User: The target is a DUF1659 domain-containing protein from Turicibacter, possibly just one domain of it: MQDIYDRKLSIYLTAGQDDEGKDIVKAKSFSNVRLDTTDEELSQFAEKYVALSSGTHTKSVVADYRML

The starting design is an 81-residue minibinder: MSKKEFKKLLRRLRRLVRKARKLLKNASSKDPEKIANYQAFIDLADFISRSEGPENNIKTLLDAVGGKDDFFDPKKLKDLQ

Backbone model:
């Protein structure tokens, strides 16, 4: 049995460039995501968030935190 | 824990959702990007409200729209009314 106490969705975007011309990468995270959320729902959520944001979507990561 | 701060953020979120719904209802089909953005904001707000998440989820959503000067300004919908 897995005792997941937190699910975190992290959305990574580039947000322009620094003075050296390197991409600035930012992570926007949502905690306490319901465990019954499907990968498709999470992907659609991330797409909608990116559409509202300034920048380019790099990746999205789901992390489940489990008690041992 | 800041239950008072959380309630203030939730109230602000609900007000912005109501404004987005009104803007969506009044939006012209000639501006599909704004229609999609208002609907996306509403959908995202509904998602995080159901998660019982911390106030940081609300702040993270509001960060996305805070970089768009005219997102909640109805006067920027030139082709609507």
């Amino acid at each position: 049995m897995q005792d997941i106490y937190d699910r975190k969705l992290s959305i990574y975007l580039t947000a322009g460039q620094d003075d050296e011309g390197k991409d600035i990468v930012k992570a926007k995270s949502f905690s306490n995501v319901r465990l019954d959320t499907t990968d498709e729902e999470l992907s659609q959520f991330a797409e909608k968030y990116v559409a509202l944001s300034s920048g380019t979507h790099t990746k999205s990561v789901v992390a489940d935190y489990r008690m041992l | 824990m800041s239950k008072k701060e959380f309630k203030k953020l939730l109230r602000r979120l609900r007000r912005l959702v109501r404004k987005a719904r009104k803007l969506l209802k009044n939006a012209s089909s000639k501006d599909p990007e704004k229609i999609a953005n208002y609907q996306a904001f509403i959908d995202l707000a509904d998602f995080i409200s159901r998660s019982e998440g911390p106030e940081n989820n609300i702040k993270t959503l509001l960060d996305a729209v805070g970089g768009k000067d005219d997102f909640f300004d109805p006067k920027k919908l030139k082709d609507l009314q």

Where does it sit?

Model: All structures and binding effects here are computed, not measured. The binder's second and third helices cover a hydrophobic patch formed by target Phe30, Phe45, Tyr49 and Leu52, while binder Asp43 pairs with target Lys48. Each mutant is compared with the parent, meaning the best design so far.

User: Is F71H+D73N likely to harm binding?

Model: No, it is predicted to help, and this mutant becomes the parent. Binder loop residue Phe71 rests on target Leu52. In a shifted pose, His71 instead hydrogen-bonds to the backbone of target Leu13, Lys26 and Ser54. Binder Asn73 adds a backbone hydrogen bond with target Leu52, where Asp73 has no lasting contact. These polar links plausibly anchor the loop.

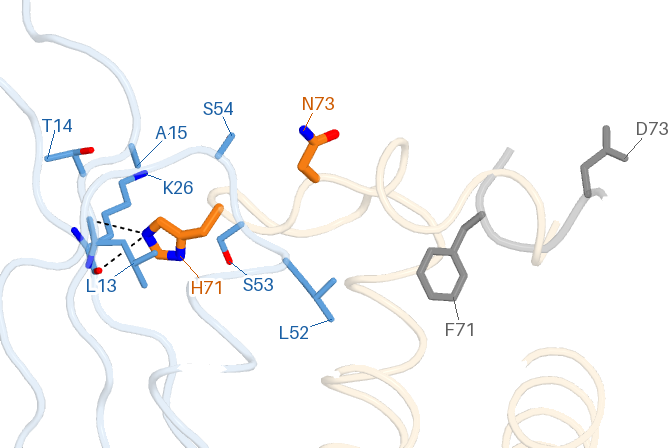
F71H+D73N near target Leu13, Lys26 and Leu52 (blue), with old side chains gray, new ones orange and the old binder overlaid on the new pose. Only one of the repeated predictions is pictured each time, with dashes for its possible hydrogen bonds; a bond that most other predictions lack is treated as absent in the text.

User: Is the interaction likely to be reinforced by S51H+N57Y?

Model: No, it is predicted to be undermined. Binder position 51 trades target Asn32 for Arg34. Binder Tyr57 still touches target Phe30 but lacks asparagine's hydrogen bond to the Ser31 backbone. The binder's hydrogen bonds to target Asn32 also disappear, suggesting that the larger rings disturb this polar edge.

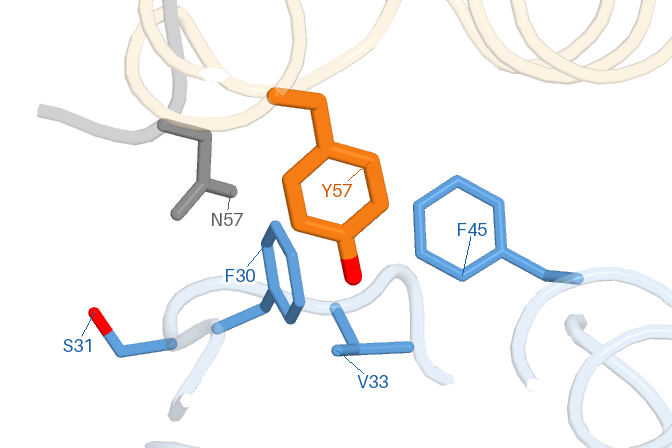
N57Y beside target Phe30 and Ser31.

User: How does binding shift, if at all, with L44F+L77V?

Model: Predicted binding hardly shifts, so the parent stays. Binder Phe44 keeps target Phe45 and Tyr49 and exchanges Lys48 for Phe30, while the binder's shorter Val77 only grazes target Leu52. Gains and losses may cancel.

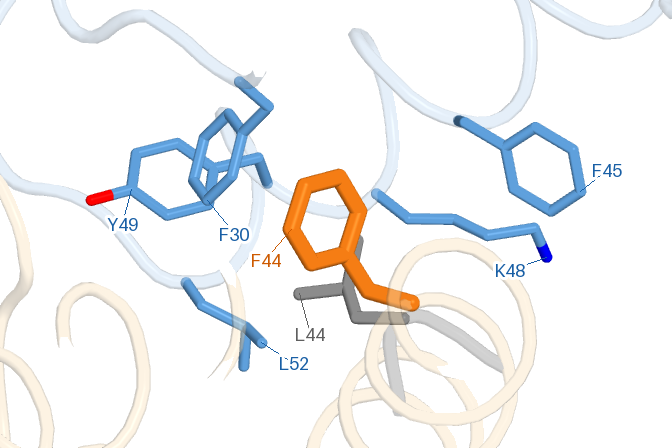
L44F among target Phe30, Phe45 and Tyr49.

User: Does F47L+E52F undermine what the parent already does well?

Model: No, it is predicted to build on it, and both mutations carry forward. Binder Glu52 holds target Asn32 through its backbone alone, whereas Phe52 nestles among target Leu9, Phe30, Val33 and Phe45, a nonpolar pocket suited to an aromatic ring. Binder Leu47 leaves target Val33 and Thr37 to lie along Glu41, Gln44 and Phe45, perhaps making room for that ring.

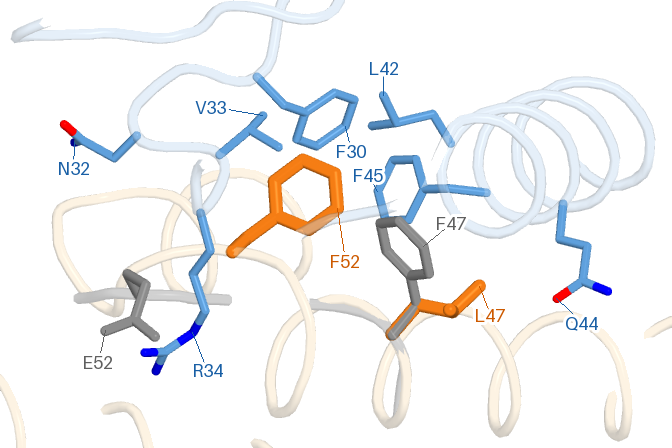
F47L+E52F near target Phe30, Val33 and Phe45, with the old binder overlaid on the new pose.

User: What does L47I+H71L do to binding?

Model: It greatly weakens predicted binding. Binder Leu71, whose side chain cannot hydrogen-bond, loses histidine's links to target Leu13, Lys26 and Ser54 and merely brushes Leu52. Binder Ile47 keeps only target Phe45. The pose moves, and binder Asp69 loses its salt bridge with target Lys28.

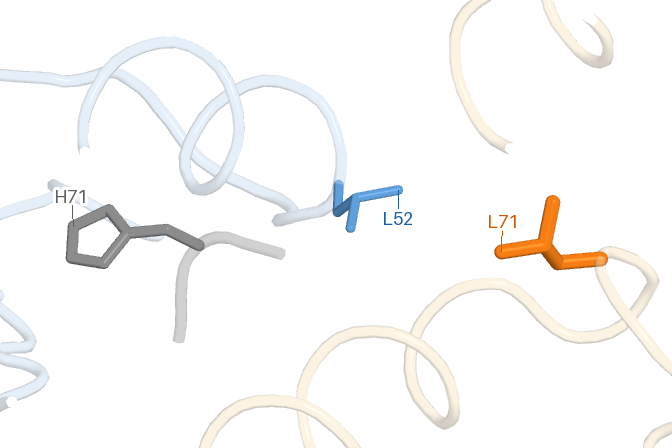
H71L near target Leu52, with the old binder overlaid on the new pose.

User: Is A40Y+F72W likely to be harmful?

Model: Yes, it is predicted to harm binding. Binder Tyr40 adds target Ala51 to alanine's contacts, and binder Trp72 covers target Tyr49 and Leu52 as phenylalanine does. Binder His71, however, loses target Tyr49. Crowding is possible, but the contacts explain little.

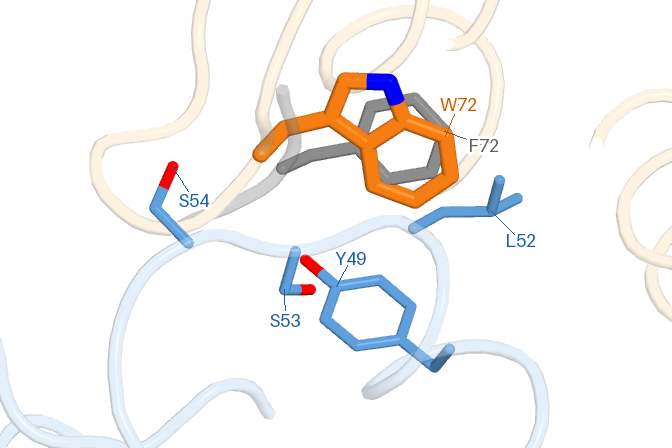
F72W beside target Tyr49 and Leu52.

User: Is F52E+V65I likely to reinforce the interaction?

Model: No, the modelled interaction is severely undermined. Binder Glu52 gives up the ring's hydrophobic contacts for a backbone hydrogen bond with target Asn32. Binder position 65 makes no lasting target contact before or after, so the emptied pocket is the likelier cause.

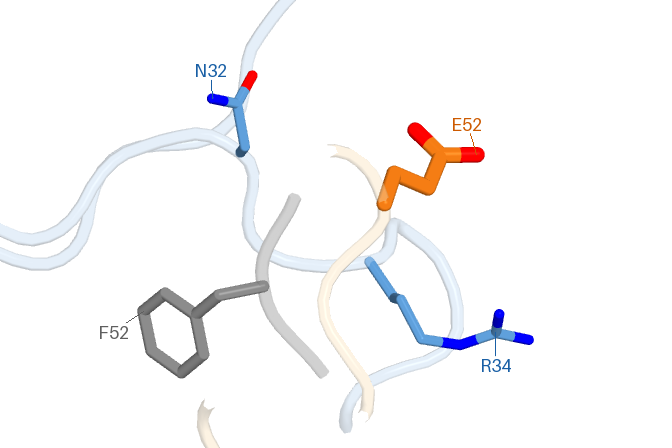
F52E near target Asn32 and Arg34, with the old binder overlaid on the new pose.

User: Can you tell me how binding shifts with L44Y+S49W?

Model: Predicted binding shifts sharply downward. Binder Tyr44 keeps target Phe45 and Tyr49 but loses Lys48, and nearby binder residues lose their hold on target Glu41, Lys48 and Leu52. Binder position 49 engages the target in neither form. The added bulk may unsettle the helix.

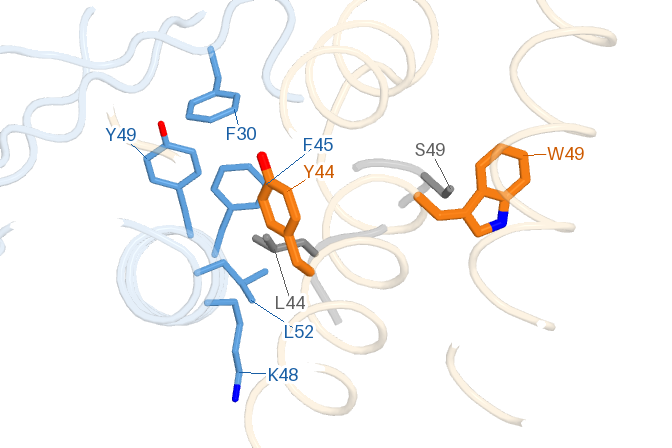
L44Y+S49W with target Phe45, Lys48 and Tyr49.

User: Does I48L+G53E undermine the parent's strengths?

Model: No, it builds on them in the prediction and becomes the parent. Binder Glu53 keeps glycine's backbone hydrogen bond with target Asn32 and adds a salt bridge to target Arg34. Binder Leu48 touches target Phe45 just as isoleucine does. The new charge pair is the more evident explanation, though neither mutation is tried alone.

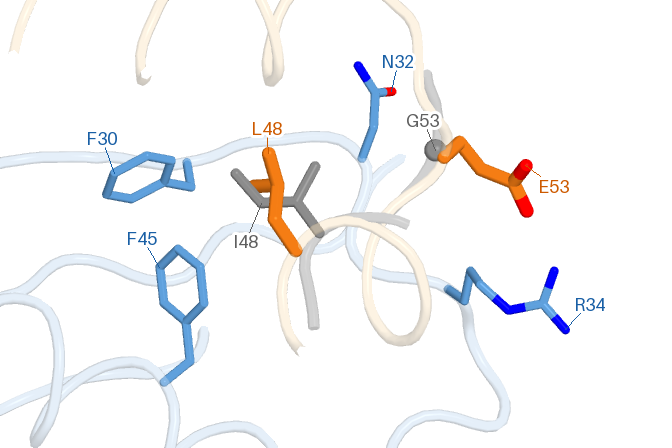
I48L+G53E with target Asn32, Arg34 and Phe45.

User: What does L47F+D69N do to binding?

Model: It weakens predicted binding substantially. Binder Asn69 retains the hydrogen bond to target Tyr49 but, being neutral, loses the salt bridge to Lys28. Binder Phe47 gains target Glu41, while binder Phe52 loses target Leu42. Both the missing charge and competition between the rings could contribute.

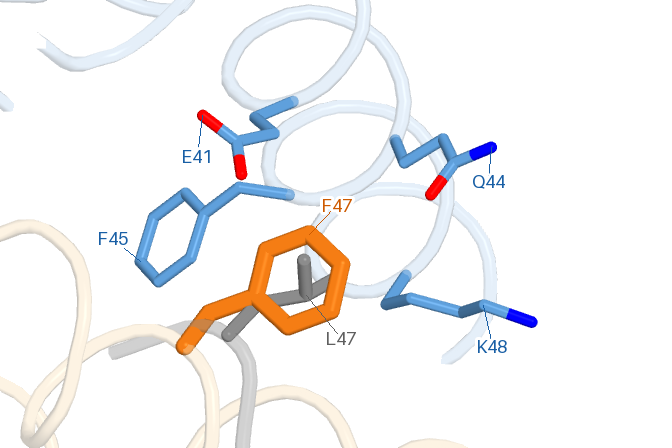
L47F against target Glu41, Gln44 and Phe45.

User: Is F72L+K76Q likely to hurt binding?

Model: Yes, it is expected to hurt. Binder Lys76 hydrogen-bonds to the backbone of target Ala51 and Ser53, at a helix end where positive charge is generally welcome. Gln76 keeps only the Ala51 bond. Binder Leu72 still meets target Tyr49 and Leu52 and adds Ser53, but binder Asp69 lets go of target Lys28 and Tyr49.

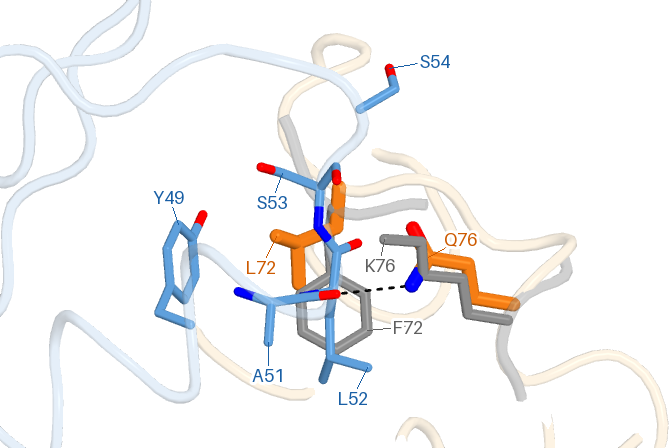
F72L+K76Q near target Tyr49, Ala51, Leu52 and Ser53.

User: Is the interaction likely to be reinforced by E53D+H71D?

Model: No, it is predicted to be undermined. Binder Asp53 preserves the salt bridge with target Arg34 but no longer lies against it. Binder Asp71 keeps target Leu13 and Ser54 while losing Lys26 and Tyr49. Aspartate may offer too little reach and surface at either position.

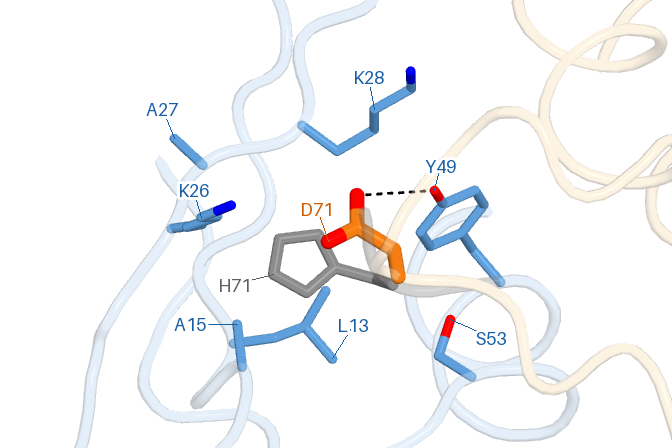
H71D among target Leu13, Lys26 and Tyr49.

User: How does binding shift, if at all, with N37L+F52E?

Model: It shifts far downward in the prediction, and the binder cannot be placed reliably enough to read new contacts. In the parent, binder Asn37 only skims the target, while Phe52 sits among target Phe30, Val33, Leu42 and Phe45. Replacing that ring with a charge is the probable problem.

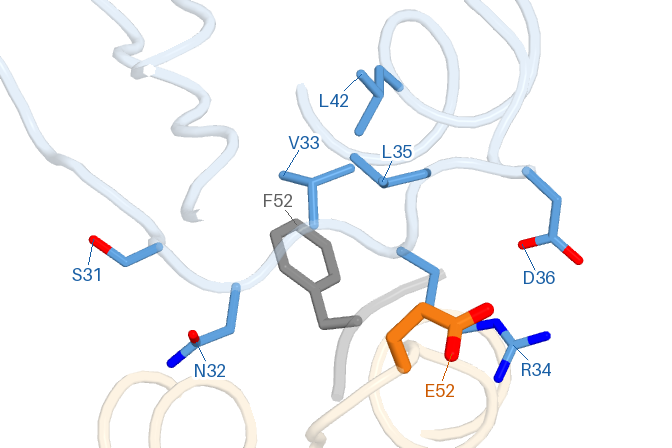
F52E near target Val33 and Leu42, with the mutant overlaid on the parent's pose.

User: Does F41Y+F72W undermine what the parent does well?

Model: Yes, predicted binding suffers badly. Binder Tyr41 meets target Leu52 more fully than phenylalanine does, binder Trp72 retains target Tyr49 and Leu52, and binder Asn73 trades target Ser53 for Ser54. These small changes do not explain the drop. Both mutants carrying Trp72 fare worse, which casts suspicion on it without isolating it.

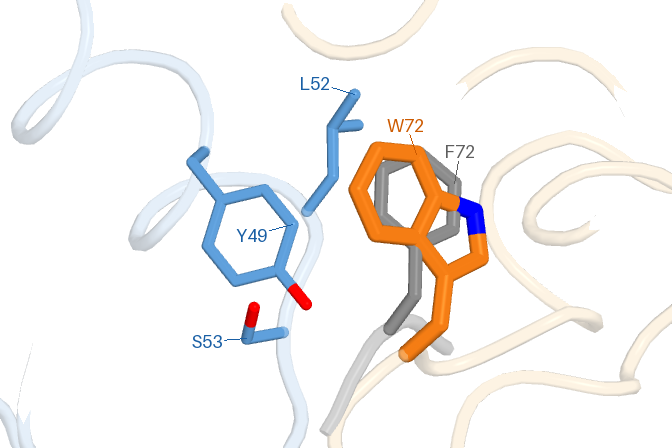
F72W with target Tyr49, Leu52 and Ser53.

User: What does L44E+F52N do to binding?

Model: It weakens computed binding drastically, leaving no trustworthy pose. The parent's Leu44 lies against target Phe45, Lys48 and Tyr49, and its Phe52 fills the neighbouring pocket. Making both polar presumably strips out much of the interface's hydrophobic centre.

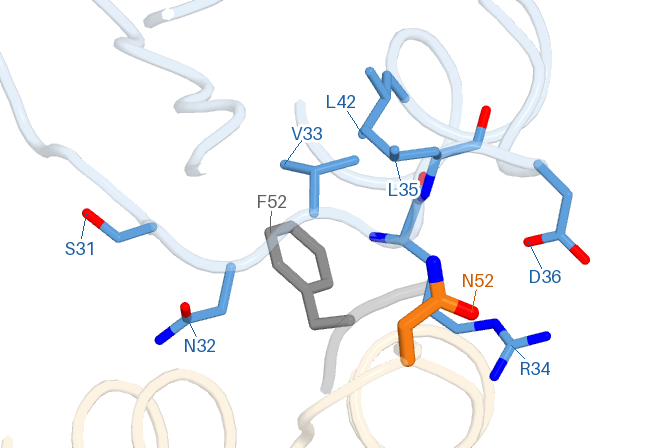
F52N near target Val33 and Leu42, with the mutant overlaid on the parent's pose.

User: Is E53G+H71D likely to be harmful?

Model: Yes, weaker binding is predicted. Binder Gly53 has no side chain to pair with target Arg34, and binder Asp71 again loses target Lys26 and Tyr49. Their backbone hydrogen bonds to target Asn32 and Ser54 survive, which suggests that side-chain contacts matter too.

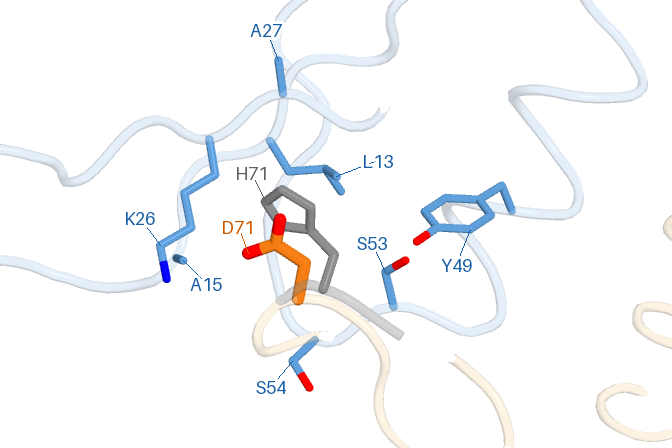
H71D with target Leu13, Lys26, Tyr49 and Ser54.

User: Is L47Q+N57V likely to reinforce the interaction?

Model: No, it is predicted to undermine it heavily. Binder Gln47 keeps target Phe45 and swaps contact with Gln44 for a hydrogen bond to the Glu41 backbone. Binder Val57 touches target Phe30 but loses the bond to Ser31. Salt bridges from binder Arg50 to target Glu41 and binder Glu53 to target Arg34 also vanish, so the new contacts seem poor compensation.

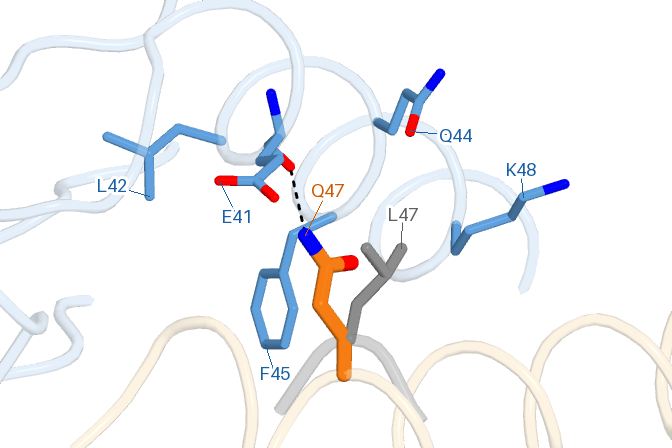
L47Q beside target Glu41, Gln44 and Phe45.

User: Can you tell me how binding shifts with L48Y+F52M?

Model: Modelled binding shifts steeply downward. Binder Met52 keeps target Phe30, Val33 and Phe45 but misses Leu42, and the binder's larger Tyr48 still reaches only target Phe45. A flexible chain may fill the pocket less well than a ring, or tyrosine may crowd it.

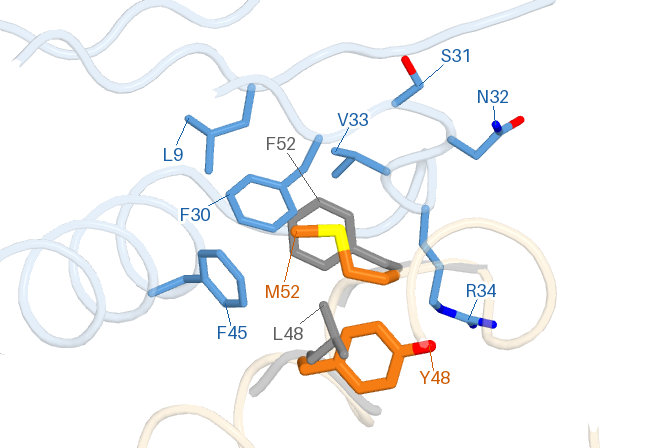
L48Y+F52M among target Phe30, Val33 and Phe45.

User: Which design is best overall?

Model: The one carrying F47L+I48L+E52F+G53E+F71H+D73N, predicted to bind far better than the start: MSKKEFKKLLRRLRRLVRKARKLLKNASSKDPEKIANYQAFIDLADLLSRSFEPENNIKTLLDAVGGKDDHFNPKKLKDLQ

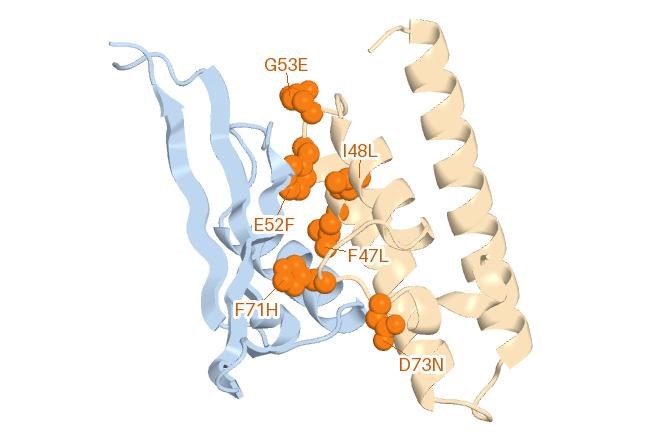
The final complex, with the target pale blue, the binder pale orange and side chains changed from the start as orange spheres.

User: What does this target want from a binder?

Model: The predictions favor a hydrophobic centre with polar anchors on either side, though paired mutations leave individual credit uncertain. Binder position 52 is best served by phenylalanine, set among target Phe30, Val33, Leu42 and Phe45. Leucines at binder positions 44, 47 and 48 surround target Phe45, with phenylalanine apparently tolerated at 44. Binder Phe72 covers target Tyr49 and Leu52.

At the edges, the predictions favor acidic binder residues facing the target's positive charges: Glu53 for Arg34 and Asp69 for Lys28. They also favor binder side chains that hydrogen-bond to the target's backbone: Asn57 to Ser31, His71 to Lys26, and Lys76 to Ala51 and Ser53.

On the binder, they argue against polar residues at 52, leucine or aspartate at 71, removing those edge anchors, and extra bulk such as Tyr44, Tyr48 or Trp72 that reaches no new target residue.